Side-chain replacements in a minibinder against a DUF2695 protein

The target was a DUF2695 domain-containing protein from Micrococcaceae, or possibly one domain of it: MEEYTVTELEDALKVVKQLLPPRYECLACYLNRMLASRNCNGLKWCTTYRDLRAPRATAMERKFPDLGGYCDCEVLANIFHINDALWSSAEGGSADDAYVPACHKVRLGTIKPCELWLMRSGVQWGGGVFRSATRAS

The starting design was a minibinder of 72 residues: NPSEVAKKILEAIKDLIEISEKNLKKLKADPGSSSAEIKRAKRVLKEFKDLFPEYRAQFLLHLKIEAEEKNQ

Here is the predicted structure of the unmutated complex.
Amino acid sequence: MEEYTVTELEDALKVVKQLLPPRYECLACYLNRMLASRNCNGLKWCTTYRDLRAPRATAMERKFPDLGGYCDCEVLANIFHINDALWSSAEGGSADDAYVPACHKVRLGTIKPCELWLMRSGVQWGGGVFRSATRAS
Amino acid sequence: NPSEVAKKILEAIKDLIEISEKNLKKLKADPGSSSAEIKRAKRVLKEFKDLFPEYRAQFLLHLKIEAEEKNQ
């Protein structure tokens, strides 16, 4: 009874690829594209990414709340920040707000973002500093 | 539970491989099938098969990490 058309299998492949982080996609790019079409529910997508791509990052659920990330949307908004210089250089895209440059990739085993994102570091007196994570790798 | 998530994903990929293999076999046996349709089915099967060893490795890594934690 499991008769599928080629089109249905192609559609299934698209869903699988959307749900799973491809090799070398960074956490921030993964969150950005997952939250574009799916609900924020705690750290669901952070945890999915960590479990599939960075399994040794076991302190994530402890560290992210300290940085202001209690859920996936807060992680994306408060821990990661758009590196404006690199997003503005993607002029070949449409004027649509949904335009996103391709992930610049990261090594396997990290939850740090690629160059498209700045990451929050230390907090003193009401705010952190956003820095490139790739320089600190 | 990280190993359970990885296991479920691996099982889903395995099921999709089996379904894709059945689809390709049916297309090759049907004289009405176009070569373009067969080529598309081969590509889909290959893409699912390419995912499987990657996610099998992740599942095995989670089992290793869980065993290490139990030895503490």

All structures and binding outcomes described here were predicted by computation, and none was measured.

The binder laid two helices across a largely helical site. Target residues Leu9, Ala12, Leu13, Val16, Leu20 and Leu52 offered a nonpolar surface, accompanied by the charges of Glu3, Glu10, Lys17, Asp51, Arg53 and Arg56. Each candidate was made from the best design so far and compared with it.

The first candidate changed serine 20 to tyrosine in the binder's first helix, where the serine only grazed target Leu9. It was predicted to bind far worse. No reliable binding pose emerged, which suggested that the large ring had too little room there.

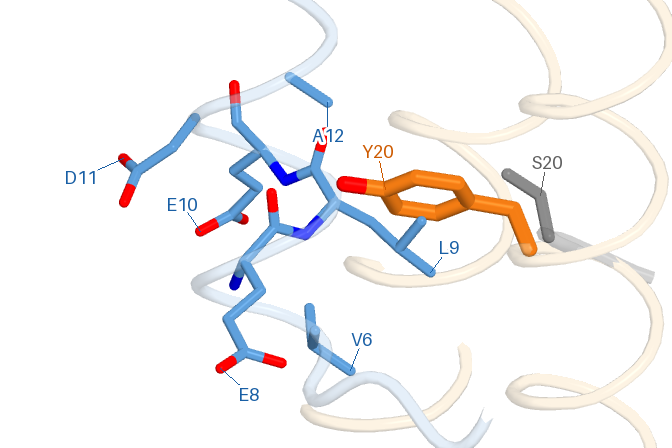
Serine 20 (gray) to tyrosine (orange), overlaid on the earlier pose, with target residues including Leu9 and Ala12 in blue. In every panel, a dashed line is a polar contact in that particular model; a bond that most other predictions lack is treated as absent in the text.

Two replacements in the second helix came next, glutamate 47 to tryptophan and tyrosine 55 to asparagine. The glutamate had lain against target Leu13 and paired with Lys17; the tyrosine had covered target Leu20 and Leu52 and hydrogen-bonded to Arg53 and the Pro21 backbone. Predicted affinity was lower. The binder shifted, and although the tryptophan still met Leu13, the asparagine hardly reached the target. Losing the tyrosine was a plausible cause, but that replacement was never tested alone.

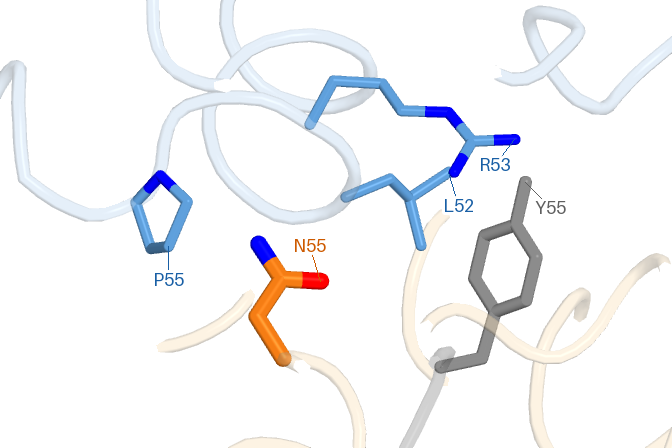
Tyrosine 55 to asparagine near target Leu52, Arg53 and Pro55, with the old binder overlaid on the new pose.

Changing glutamate 47 to isoleucine altered the same partner of target Leu13 and Lys17. This was predicted to be harmless, though no improvement. The isoleucine still rested on Leu13, while the salt bridge disappeared and binder Phe48 lost touch with target Ala12. The bridge seemed dispensable when a suitable nonpolar contact remained.

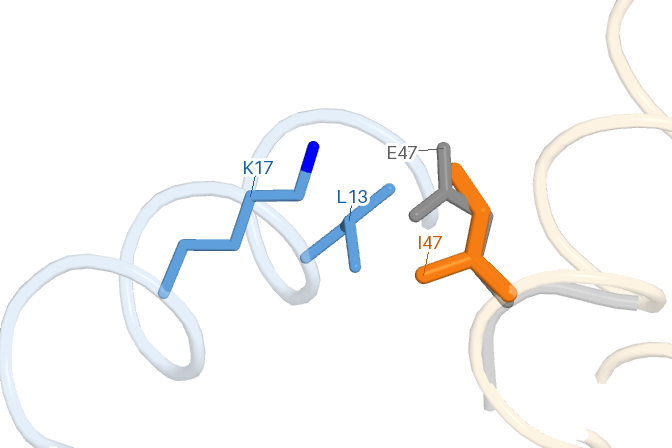
Glutamate 47 to isoleucine beside target Leu13 and Lys17.

Farther along that helix, glutamate 54 to lysine was combined with isoleucine 65 to leucine. The glutamate had formed a salt bridge with target Arg53, and the isoleucine had touched target Pro55 and Arg56. The result was a large predicted loss. The lysine only brushed target Leu20, the leucine found no lasting partner, and packing elsewhere was rearranged. Either the reversed charge or the altered branching could have been responsible.

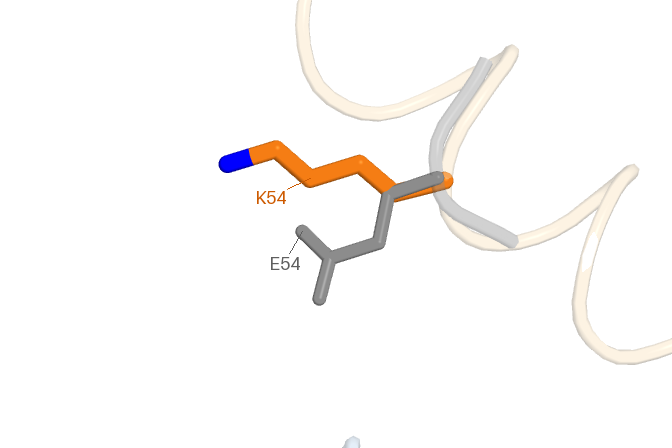
Glutamate 54 to lysine, with the old binder overlaid on the new pose.

The next replacement, valine 44 to phenylalanine, involved a second-helix residue seated against target Leu9 and Glu10. Predicted affinity was much lower, and the binder could not be placed with confidence. A space that suited compact valine probably could not hold an aromatic ring.

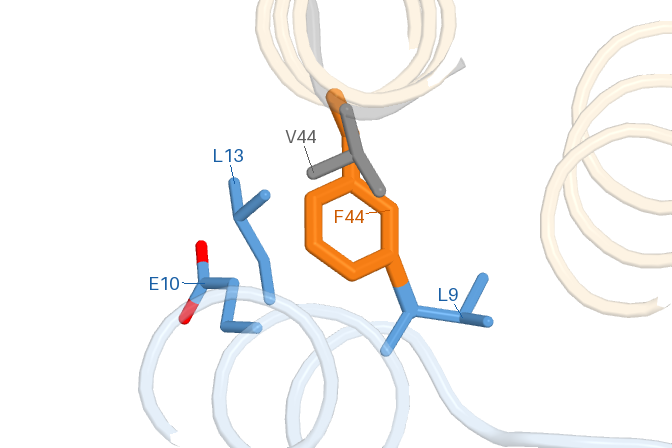
Valine 44 to phenylalanine beside target Leu9, Glu10 and Leu13.

Arginine 40 to aspartate and glutamate 68 to arginine reversed charges toward opposite ends of the second helix. The original arginine had engaged target Val6, Thr7 and Glu10, while the glutamate had paired with target Arg56. Together the replacements were expected to hurt severely. No dependable pose was found, plausibly because two salt bridges had become encounters between like charges.

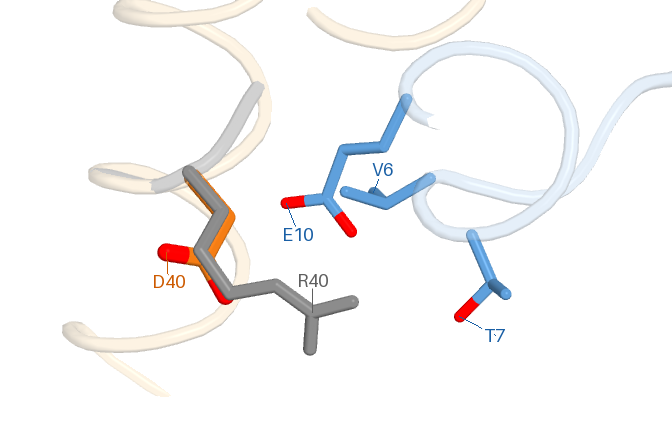
Arginine 40 to aspartate, overlaid on the earlier pose, with target Val6, Thr7 and Glu10.

Another candidate joined leucine 27 to methionine, in the first helix, with phenylalanine 48 to tyrosine, in the second. The leucine had scarcely met target Val6, whereas the phenylalanine had lain across target Ala12, Leu13 and Val16. The pair was predicted to be harmful. The methionine settled against Val6; the tyrosine hydrogen-bonded to the backbone of target Leu9 and Leu13 but left Ala12 and Val16. Binder Asn23 also lost its bond to target Tyr4. A hydroxyl may have suited this nonpolar patch poorly, although the two effects could not be separated.

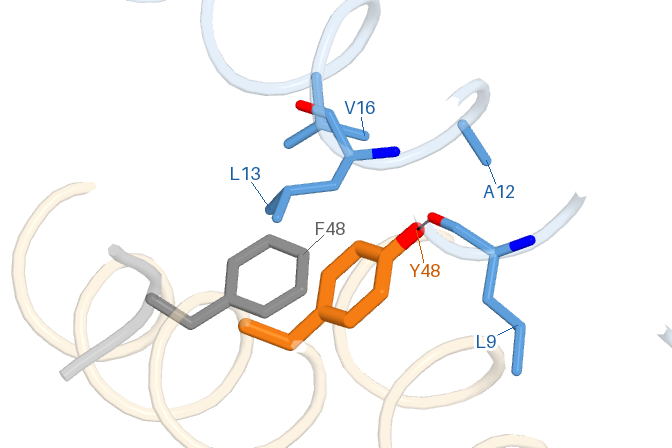
Phenylalanine 48 to tyrosine among target Leu9, Ala12, Leu13 and Val16.

Near the binder's C terminus, glutamate 69 to arginine changed a residue that only skimmed target Thr58. This candidate was predicted to bind better and became the best design so far, so Arg69 was carried forward. The arginine touched Thr58 just as lightly, and the contacts did not explain the gain.

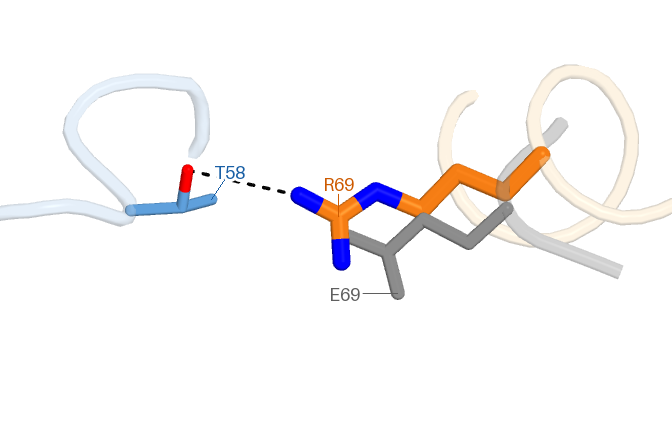
Glutamate 69 to arginine near target Thr58.

Lysine 8 to glutamate reversed a first-helix charge that had no stable contact with the target. A predicted loss followed. The glutamate had no partner either, leaving the cause unclear, although longer-range electrostatics may have contributed.

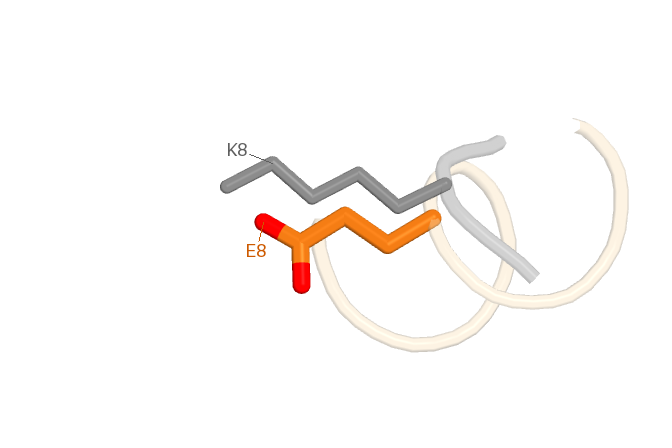
Lysine 8 to glutamate, with no target residue near enough to draw.

In the binder's N-terminal loop, proline 2 to alanine replaced a ring that rested on target Asp51. Predicted affinity was about the same, and the proline was retained. Alanine made the same contact, so the ring appeared unnecessary for it.

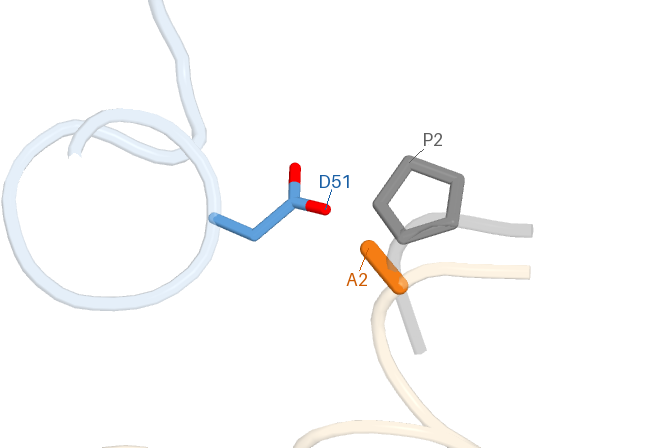
Proline 2 to alanine beside target Asp51.

Glutamate 37 to methionine altered a second-helix position in marginal contact with target Val6. It was expected neither to help nor to hurt, and was not kept. The methionine fitted more closely against Val6, but that extra nonpolar contact apparently added little.

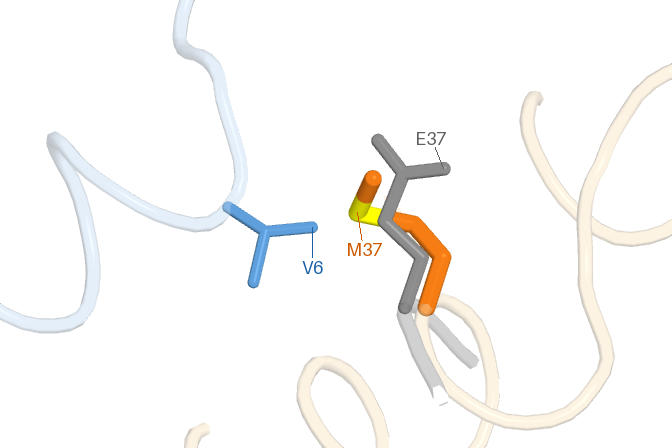
Glutamate 37 to methionine beside target Val6.

Leucine 16 to valine shortened a first-helix side chain that just reached target Ala12 and Val16. The candidate was predicted to bind worse. The new valine made no persistent contact, binder Ile9 left target Leu20 and Leu52, and binder Tyr55 lost its bond to target Pro21. Leucine's greater reach, or its stronger preference for helices, may have helped to seat the binder.

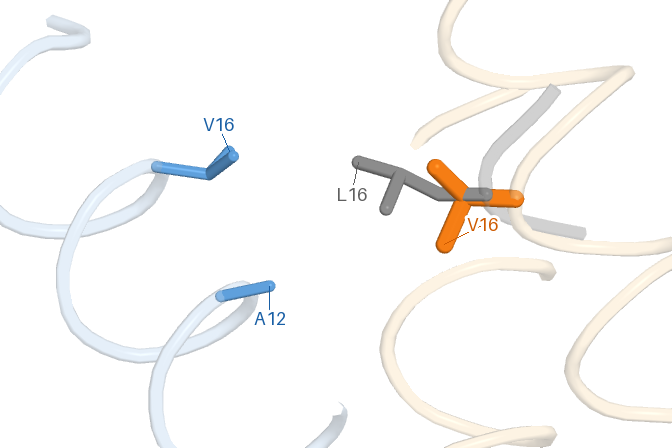
Leucine 16 to valine near target Ala12 and Val16.

Glutamate 47 to lysine returned to the position that lay on target Leu13 and paired with Lys17. The predicted loss was large. Packing against Leu13 survived, but the new positive charge stood close to Lys17. Since isoleucine had been tolerated here, repulsion was a likelier explanation than the missing salt bridge.

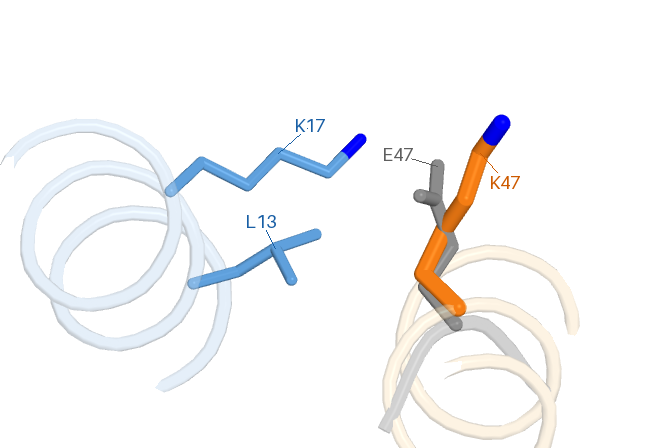
Glutamate 47 to lysine beside target Leu13 and Lys17.

Arginine 40 to valine was then combined with tyrosine 55 to tryptophan. Besides their packing, the arginine had made polar bonds to target Thr7 and Glu10, and the tyrosine to target Pro21 and Arg53. The combination was expected to hurt. Both new residues kept the packing but lacked those bonds, and binder Gln58 and Leu61 lost contacts too. Nonpolar contact seemed an inadequate substitute at one or both positions.

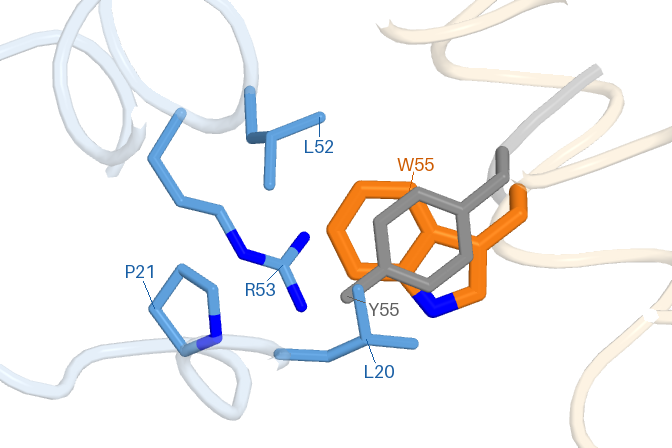
Tyrosine 55 to tryptophan among target Leu20, Pro21, Leu52 and Arg53.

A single replacement, arginine 40 to glutamate, again changed the residue that touched target Val6, hydrogen-bonded to Thr7 and paired with Glu10. It was predicted to be very harmful. The binder adopted a different pose, with the new glutamate grazing target Asn41. Repulsion from Glu10 probably disfavored the original arrangement.

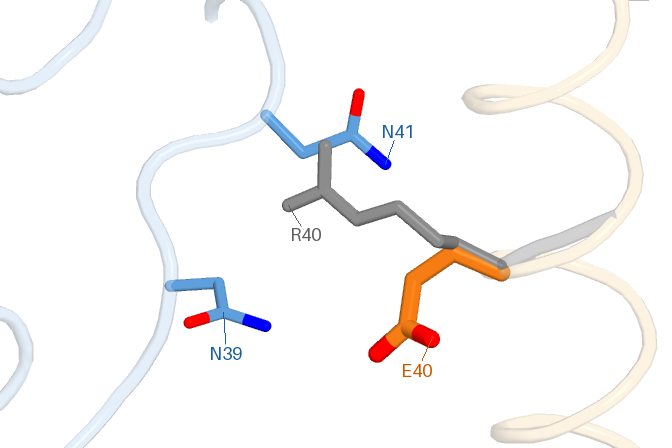
Arginine 40 to glutamate near target Asn39 and Asn41, with the old binder overlaid on the new pose.

Glutamine 58 to asparagine shortened a second-helix amide that leaned on target Leu52 and hydrogen-bonded to its backbone. Predicted affinity was higher, and Asn58 joined Arg69 in the best design so far. The asparagine kept both interactions and added a bond to the backbone of target Asp51. The shorter amide may have fitted this stretch better, even though binder Ile9 lost its packing and binder Tyr55 its bond to target Pro21.

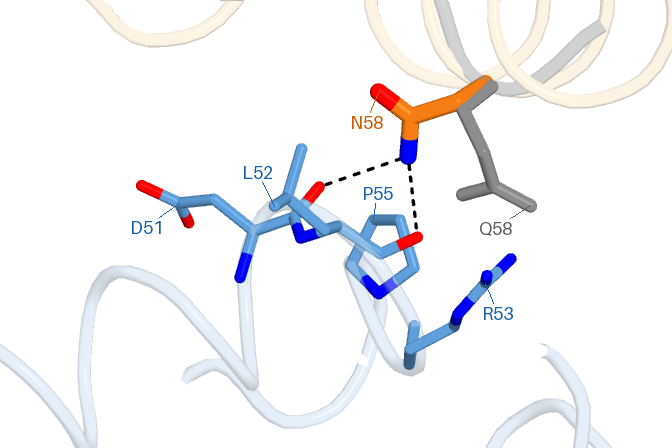
Glutamine 58 to asparagine with target Asp51, Leu52, Arg53 and Pro55.

Glutamate 68 to methionine put a neutral side chain where the binder had formed a salt bridge with target Arg56. This design was predicted to bind worse. The methionine found no regular contact, and binder Arg40 lost its packing against target Glu10. The charge pair with Arg56 therefore appeared useful.

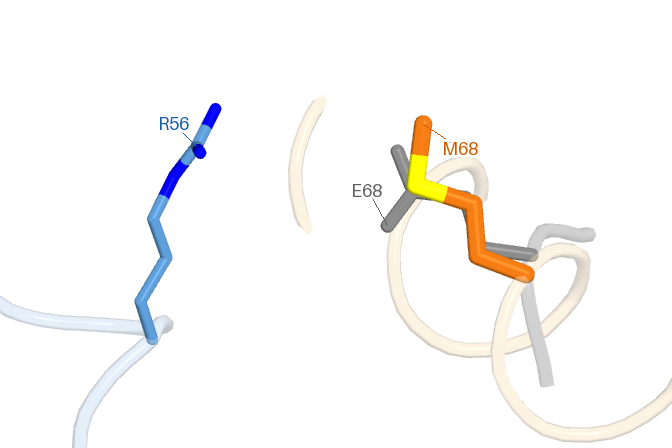
Glutamate 68 to methionine near target Arg56.

Asparagine 1 to glycine and valine 5 to leucine changed the N-terminal loop and early first helix, where neither residue had consistently touched the target. They brought a predicted gain and were both kept. The glycine backbone hydrogen-bonded to target Arg50 and Glu61, the leucine lay against target Lys44 and Trp45, and binder Ser3 engaged target Thr47, Thr48 and Asp51. This new foothold apparently outweighed losses that included the bonds from binder Asn58 and His62 to the Asp51 backbone. Neither replacement could be credited alone.

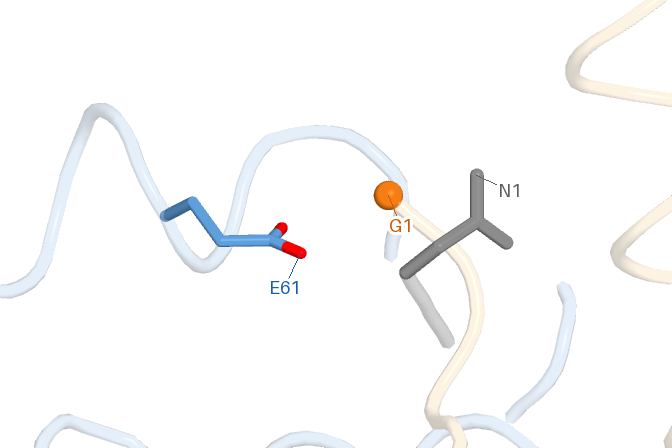
Asparagine 1 to glycine near target Glu61, with the old binder overlaid on the new pose.

The best design overall carried Gly1, Leu5, Asn58 and Arg69. It had a confidently modelled interface and was predicted to bind far better than the starting design: GPSELAKKILEAIKDLIEISEKNLKKLKADPGSSSAEIKRAKRVLKEFKDLFPEYRANFLLHLKIEAERKNQ

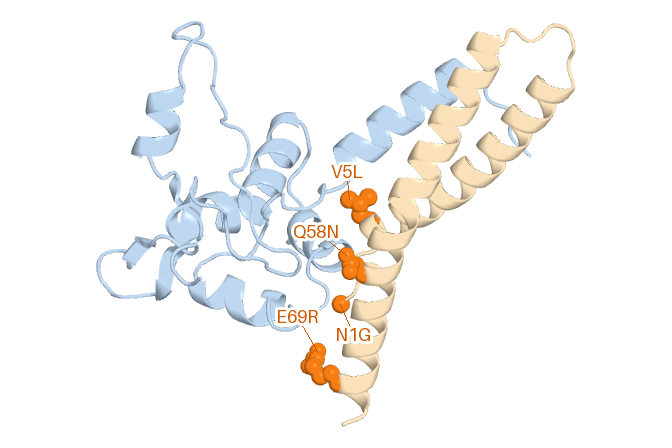
The final complex, with the target pale blue, the binder pale orange and side chains that differ from the start as orange spheres.

The predictions favored a binder that covered the target's nonpolar surface with well-sized side chains: compact Val44 against target Leu9, Phe48 over target Ala12 and Leu13, and leucine rather than valine at position 16. Binder Tyr55 combined ring packing with hydrogen bonds, although it and Phe48 were only replaced alongside other residues. Around this core, the preferred binder residues were a positive Arg40 facing target Glu10, a negative Glu68 near target Arg56, probably a negative Glu54 facing target Arg23 and Arg53, and a short amide at 58 beside the backbone of target Leu52. Gly1 with Leu5 extended the interface, and Arg69 was favored for no evident structural reason. The clearest things to avoid, according to the predictions, were bulky aromatic rings at binder positions 20 and 44, a negative charge at 40 and a positive charge at 47.